# Mutating a nanobody against a Rieske domain-containing protein

Target, a Rieske domain-containing protein: MTDWIRVCATSDLLPGEFQVAFDGDTAIAVFNIDGSLYAVEDICTHDGGELAGGPIEGFEVECPRHGAKFDLRTGEALCAPAYVPIAKFPVKIENDQVWTRDDR

Starting nanobody, numbered sequentially along the chain: AVQLQASGGGFVQPGGSLRLSCAASGFTFSIYYMGWFRQAPGKEREFVSAISVNTGRTYYADSVKGRFTISRDNSKNTVYLQMNSLRAEDTATYYCAAYAYRGDGRPRGILYWGQGTQVTVSS

A model of the two together, with the target as the first chain:
């Protein structure tokens, strides 16, 4: 079990934004959706590339290359061309900092 | 075949500088996180730096912030690590890596590794 890692100050992650942190070998993107934080692995399971930075609509992030969509609350792939979910990770706010970890 | 060839290591005195390069081939360089990791003898591999393709943001381990700078040139399929103010504790084999999904049905990214380059910082 890895320790929590710091992502950013809460003031650096406003609604509609995301920040990425690396927990060892794992890229974790943390999204702020209307004040709630969601952390997922920053990969697209369709083409294997980076996921975060594509369009965000509601709780959905869309891969910018081929339009695969993932639900930030669950990690589920929502449409072709992706069929494999992305990993979801715990996230918390403590002392005005955002924390996450690869708990797998 | 995926190939990641790191180069630019060497011997340097404390306070010195080196610039590492990593040439990539055999995959679509422009869609993946690229990064640098290092491993000293008897220690676990540790994260050094990564650079996003989608946003261009850079990420650094606390131990190297302010001293190391990662950059990428997608037209040359190359990632760089400029290392300044080097310390003895920076001595390690440095590896460049691509962070990708392996495509086996498991929801997990993995790192693809190249050959490393040795950096030795000593008086």

Every structure and binding outcome here comes from computation rather than experiment.

## Step 1: Tyr32Arg

The binder's Tyr32, in CDR1, lies against target Gly48 and Gly49. With arginine there, predicted binding is sharply reduced. No reliable pose emerges, but a flat ring plausibly suits this exposed backbone better than a flexible, charged chain.

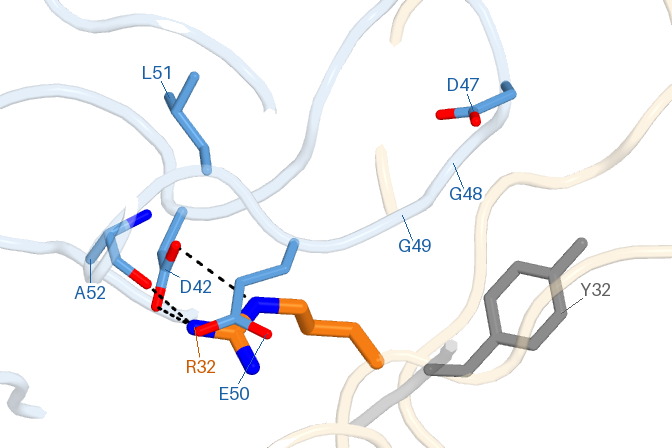
Tyr32Arg near target Gly48 and Gly49, with the old side chain gray, the new one orange and target residues blue. In every panel, a dashed line is a polar contact in that particular model; only those that persist from model to model count as bonds in the text.

## Step 2: Asn54Arg

In CDR2, Asn54 hydrogen-bonds to target Glu50 and Ala52. The arginine variant ranks far lower than the starting baseline. Its placement is uncertain, though the longer side chain may disturb these short-range bonds.

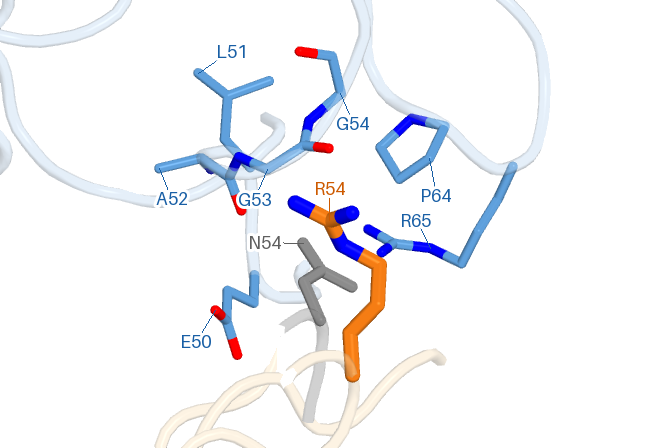
Asn54Arg, overlaid on the earlier pose, near target Glu50 and Ala52.

## Step 3: Pro107Ser

Pro107, in CDR3, touches target Val84 and Ile86, and its backbone bonds to target Arg104. Serine improves predicted binding and joins the baseline. It keeps that bond and adds one to the backbone of target Pro85, a likely source of the gain.

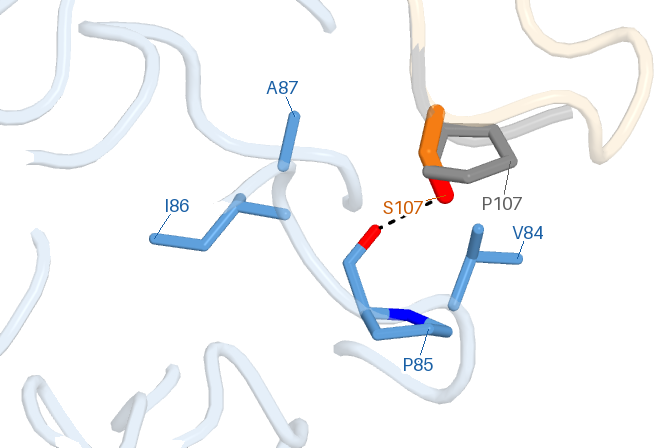
Pro107Ser beside target Val84, Pro85 and Ile86.

## Step 4: Tyr59Ala

CDR2's Tyr59 covers target Val20 and Phe22. Trimming it to alanine greatly reduces predicted binding. Alanine only grazes Val20, and binder Tyr33 loses its hydrogen bond to target Asp42. This hydrophobic patch probably needs a larger cover.

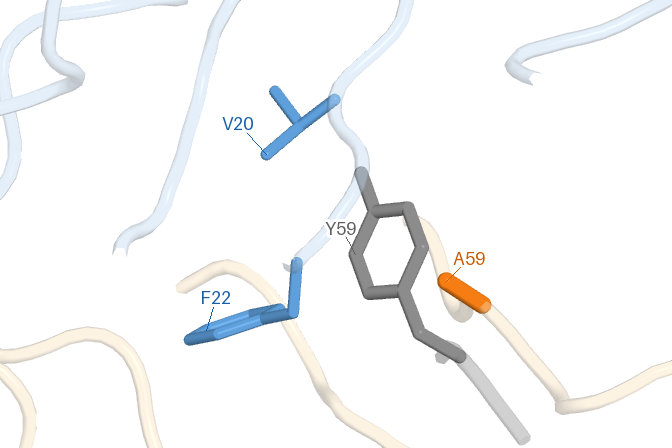
Tyr59Ala with target Val20 and Phe22.

## Step 5: Tyr32Gln/Ala100Phe

Binder Tyr32 rests on target Gly48 and Gly49, while CDR3's Ala100 just reaches Gly48. The double mutant ranks far lower and cannot be placed with confidence. Either the lost ring or the added bulk could be responsible.

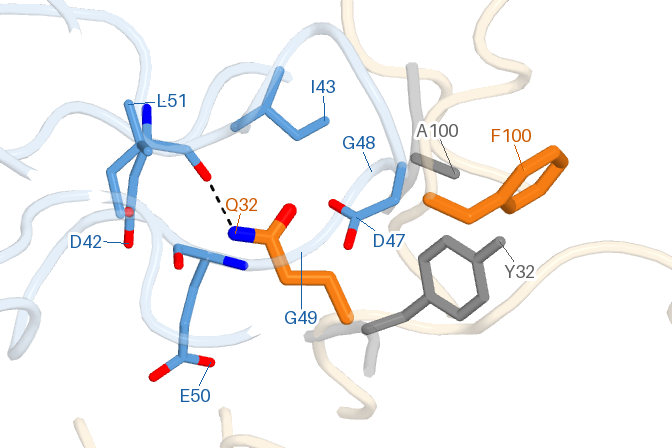
Tyr32Gln/Ala100Phe near target Ile43, Gly48 and Gly49.

## Step 6: Ile110Thr

Ile110, in CDR3, makes no lasting contact with the target. The threonine variant ranks higher and becomes the baseline. Threonine makes none either, so the effect seems indirect. Binder Tyr32 gains a bond to the backbone of target Asp47, and binder Phe37 meets target Gly24. Binder Tyr99 trades target Ala27 and Glu41 for Phe22.

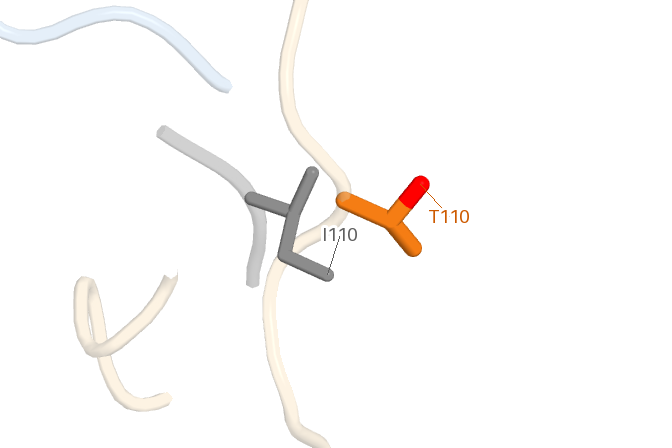
Ile110Thr, with no target residue close enough to draw.

## Step 7: Phe29Ser/Leu111Ile

CDR1's Phe29 has no stable target contact, and CDR3's Leu111 leans on target Asp25. Predicted binding is improved, and both mutations carry forward. Ser29 stays off the interface and Ile111 still meets Asp25, but the pose shifts. Binder Tyr32 gains target Ile43 and Glu50, binder Tyr33 gains target Val20, and binder Ile31 loses contacts. The reseated tyrosines may explain the gain, which neither mutation can claim alone.

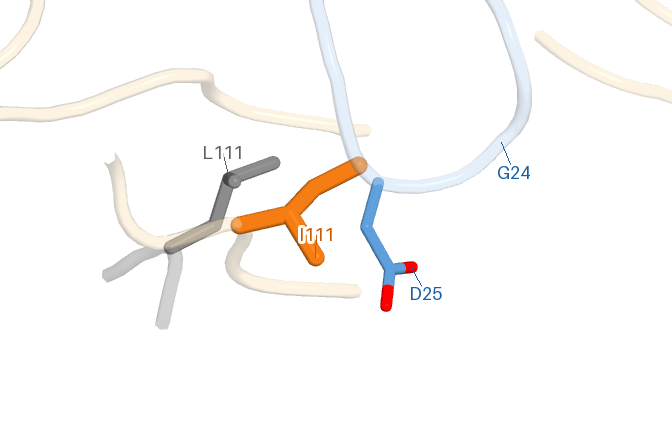
Leu111Ile beside target Gly24 and Asp25.

## Step 8: Asn54Tyr/Tyr101Asn

Binder Asn54 now hydrogen-bonds only to target Glu50, and CDR3's Tyr101 spans target Ile43, Thr45 and Gly48. Exchanging their side chains strongly reduces predicted binding. Tyr54 touches target Glu50 and Arg65 without the bond, and Asn101 retains only Gly48. Both losses may matter.

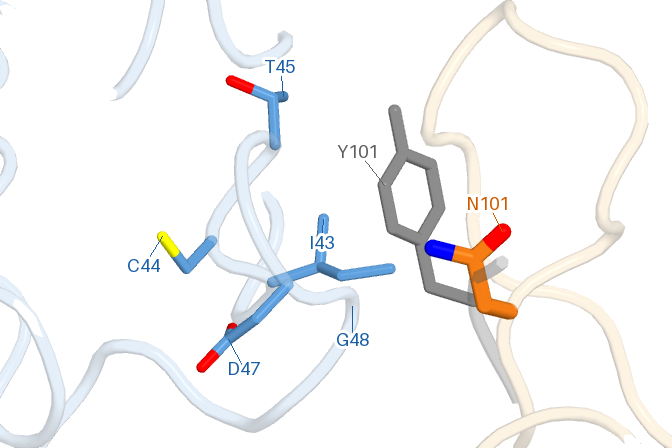
Tyr101Asn with target Ile43, Thr45 and Gly48.

## Step 9: Tyr32Glu

In the baseline, binder Tyr32 sits against target Ile43, Gly49 and Glu50. Glutamate ranks far lower and yields no dependable pose. It presumably sacrifices ring packing while bringing negative charge to an already acidic surface.

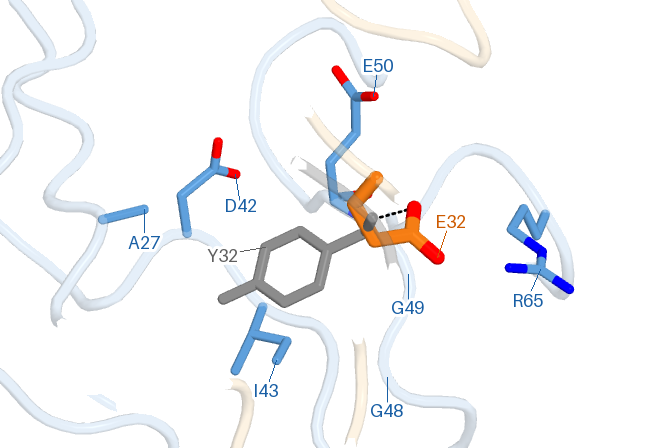
Tyr32Glu near target Ile43, Gly49 and Glu50.

## Step 10: Asn54Arg

Arginine again replaces binder Asn54, the hydrogen-bond partner of target Glu50, this time in the shifted baseline. Predicted binding is reduced. Yet Arg54 forms a salt bridge with Glu50, touches target Pro64 and bonds to the backbone of target Ala52. These contacts do not explain the drop.

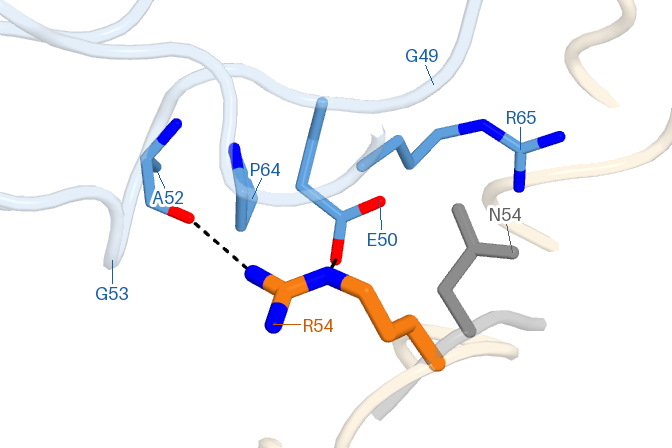
Asn54Arg with target Glu50, Ala52 and Pro64.

## Step 11: Tyr99Trp/Ser107Pro

CDR3's Tyr99 nestles against target Phe22, Asp25, Thr26 and Ala27 and bonds to the Gly24 backbone. Binder Ser107 by now only brushes the target around Val84. The pair ranks much lower. Trp99 keeps the bond but loses Thr26 and Ala27, while Pro107 rests on Val84. The larger ring may fit poorly, though reversing step 3 could also contribute.

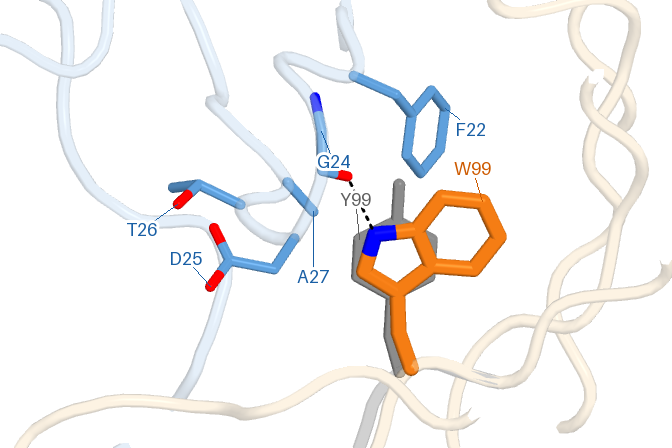
Tyr99Trp among target Phe22, Asp25, Thr26 and Ala27.

## Step 12: Tyr32Asn

Asparagine replaces the binder ring that contacts target Ile43, Gly49 and Glu50. Predicted binding falls steeply. Asn32 still touches Glu50 and bonds to the backbone of target Gly48, but loses Ile43 and Gly49. A new hydrogen bond apparently cannot replace broad aromatic packing.

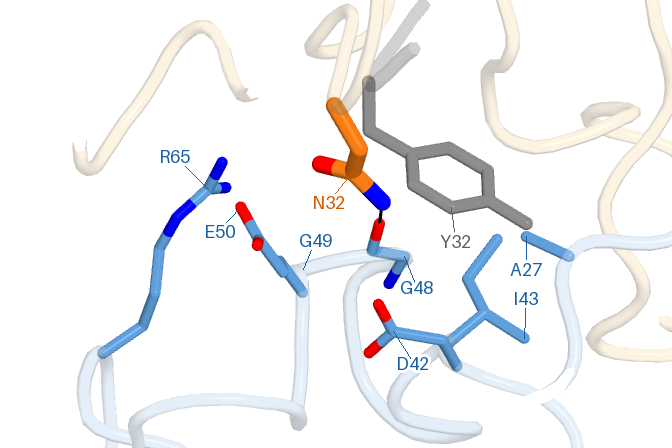
Tyr32Asn near target Ile43, Gly48, Gly49 and Glu50.

## Step 13: Arg108Glu/Ile111Lys

CDR3's Arg108 lies against target Arg104 despite their like charges, and binder Ile111 touches target Asp25. With both mutations, the design ranks far lower. Lys111 makes a salt bridge with Asp25, but Glu108 finds no steady partner. The pose moves, costing binder Tyr32 and Tyr33 hydrophobic contacts that may be worth more than the charge pairing.

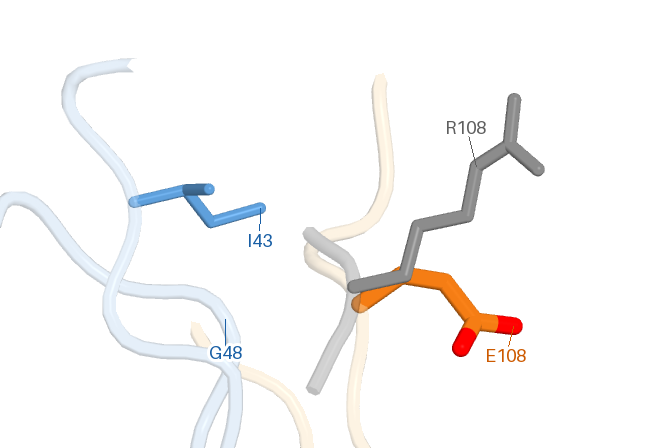
Arg108Glu, with the old binder overlaid on the new pose, near target Ile43 and Gly48.

## Step 14: Asn54Ser

Serine shortens binder Asn54, which hydrogen-bonds to target Glu50. The result is a large reduction in predicted binding. Ser54 bonds to Glu50 too, so the contacts leave the cause unclear.

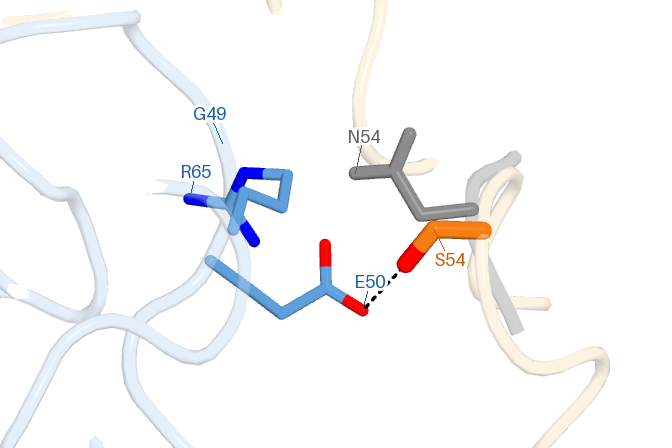
Asn54Ser beside target Gly49, Glu50 and Arg65.

## Step 15: Gly105Thr/Arg108Asn

In CDR3, Gly105 skims target Val84 and Arg108 contacts target Arg104. This variant ranks far below the baseline, with no trustworthy pose. The loop may need glycine's flexibility, arginine's reach or both.

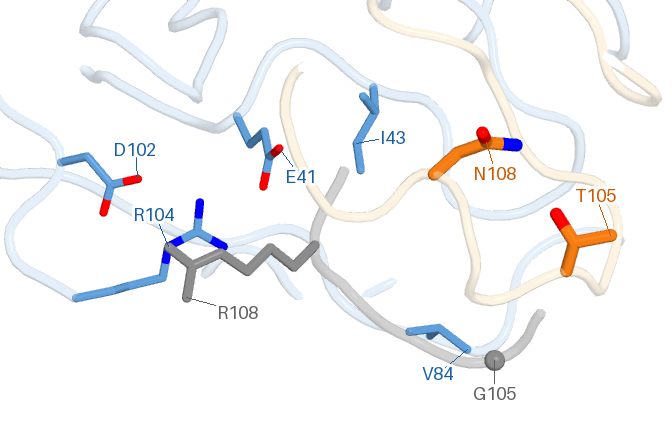
Gly105Thr/Arg108Asn, overlaid on the earlier pose, near target Val84 and Arg104.

## Step 16: Arg57Thr/Tyr101Thr

CDR2's Arg57 lies on target Phe18, and binder Tyr101 covers target Ile43, Thr45 and Gly48. Predicted binding is greatly reduced. Thr57 loses steady contact and Thr101 keeps only Gly48, suggesting that threonine is too short at one or both sites.

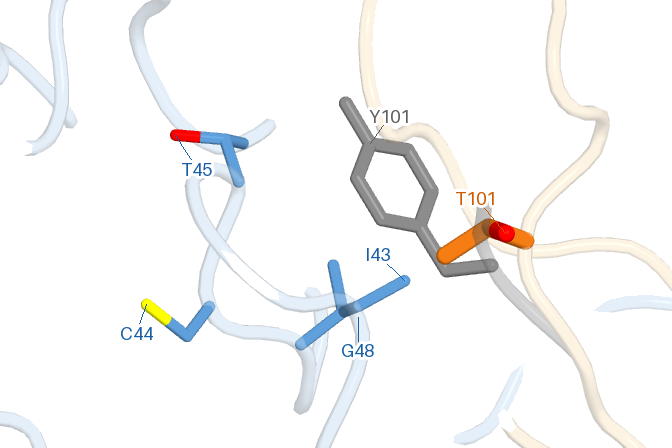
Tyr101Thr with target Ile43, Thr45 and Gly48.

## Step 17: Tyr59Trp/Gly109Ala

Binder Tyr59 covers target Val20 and Phe22, while the backbone of CDR3's Gly109 bonds to target Glu41. The combination ranks much lower. Trp59 keeps both partners, but Ala109 loses the bond and binder Tyr33 leaves Val20. Added bulk at either position could be the cause.

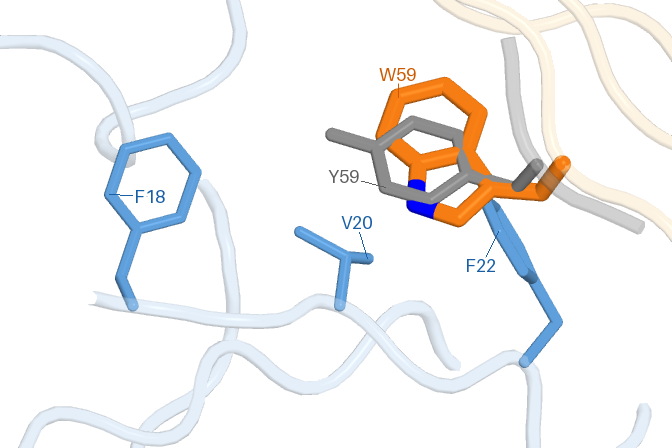
Tyr59Trp beside target Phe18, Val20 and Phe22.

## The resulting design: Phe29Ser/Pro107Ser/Ile110Thr/Leu111Ile

The baseline from step 7 is the best overall. It ranks far higher than the start, and its interface is predicted with confidence.

Its sequence: AVQLQASGGGFVQPGGSLRLSCAASGFTSSIYYMGWFRQAPGKEREFVSAISVNTGRTYYADSVKGRFTISRDNSKNTVYLQMNSLRAEDTATYYCAAYAYRGDGRSRGTIYWGQGTQVTVSS

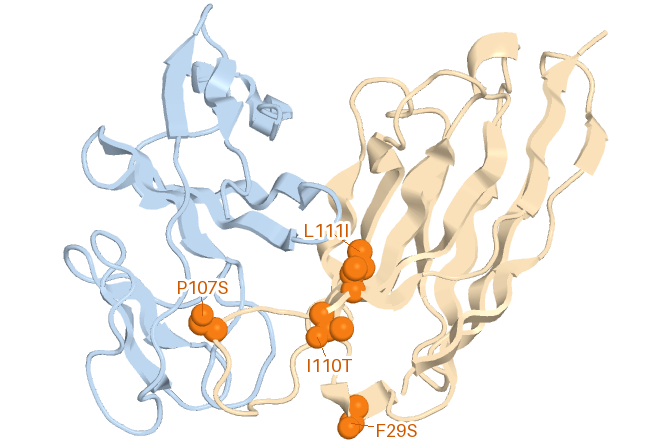
The whole complex, with the target pale blue, the binder pale orange and the mutated side chains as orange spheres.

## What this target wants from a binder

The predictions favor aromatic coverage of two target surfaces. Binder Tyr33, Phe47, Tyr59 and Tyr99 gather around target Phe22, while binder Tyr32 and Tyr101 cover target Ile43 and the Gly48–Gly49 stretch. Single mutations support Tyr32 and Tyr59 directly, whereas Tyr99 and Tyr101 are tested only in pairs.

Among polar contacts, the favored design bonds binder Ser52 and Asn54 to target Glu50, binder Tyr33 to target Asp42, and the binder's Gly109 backbone to target Glu41. Asparagine outranks every alternative tried at position 54. Modest CDR3 changes, such as Ser107 and Thr110, are favored as well.

The predictions argue against replacing interface tyrosines with small or charged residues. They also caution against relying on charge matching, since both variants whose mutated residue gains a salt bridge rank lower.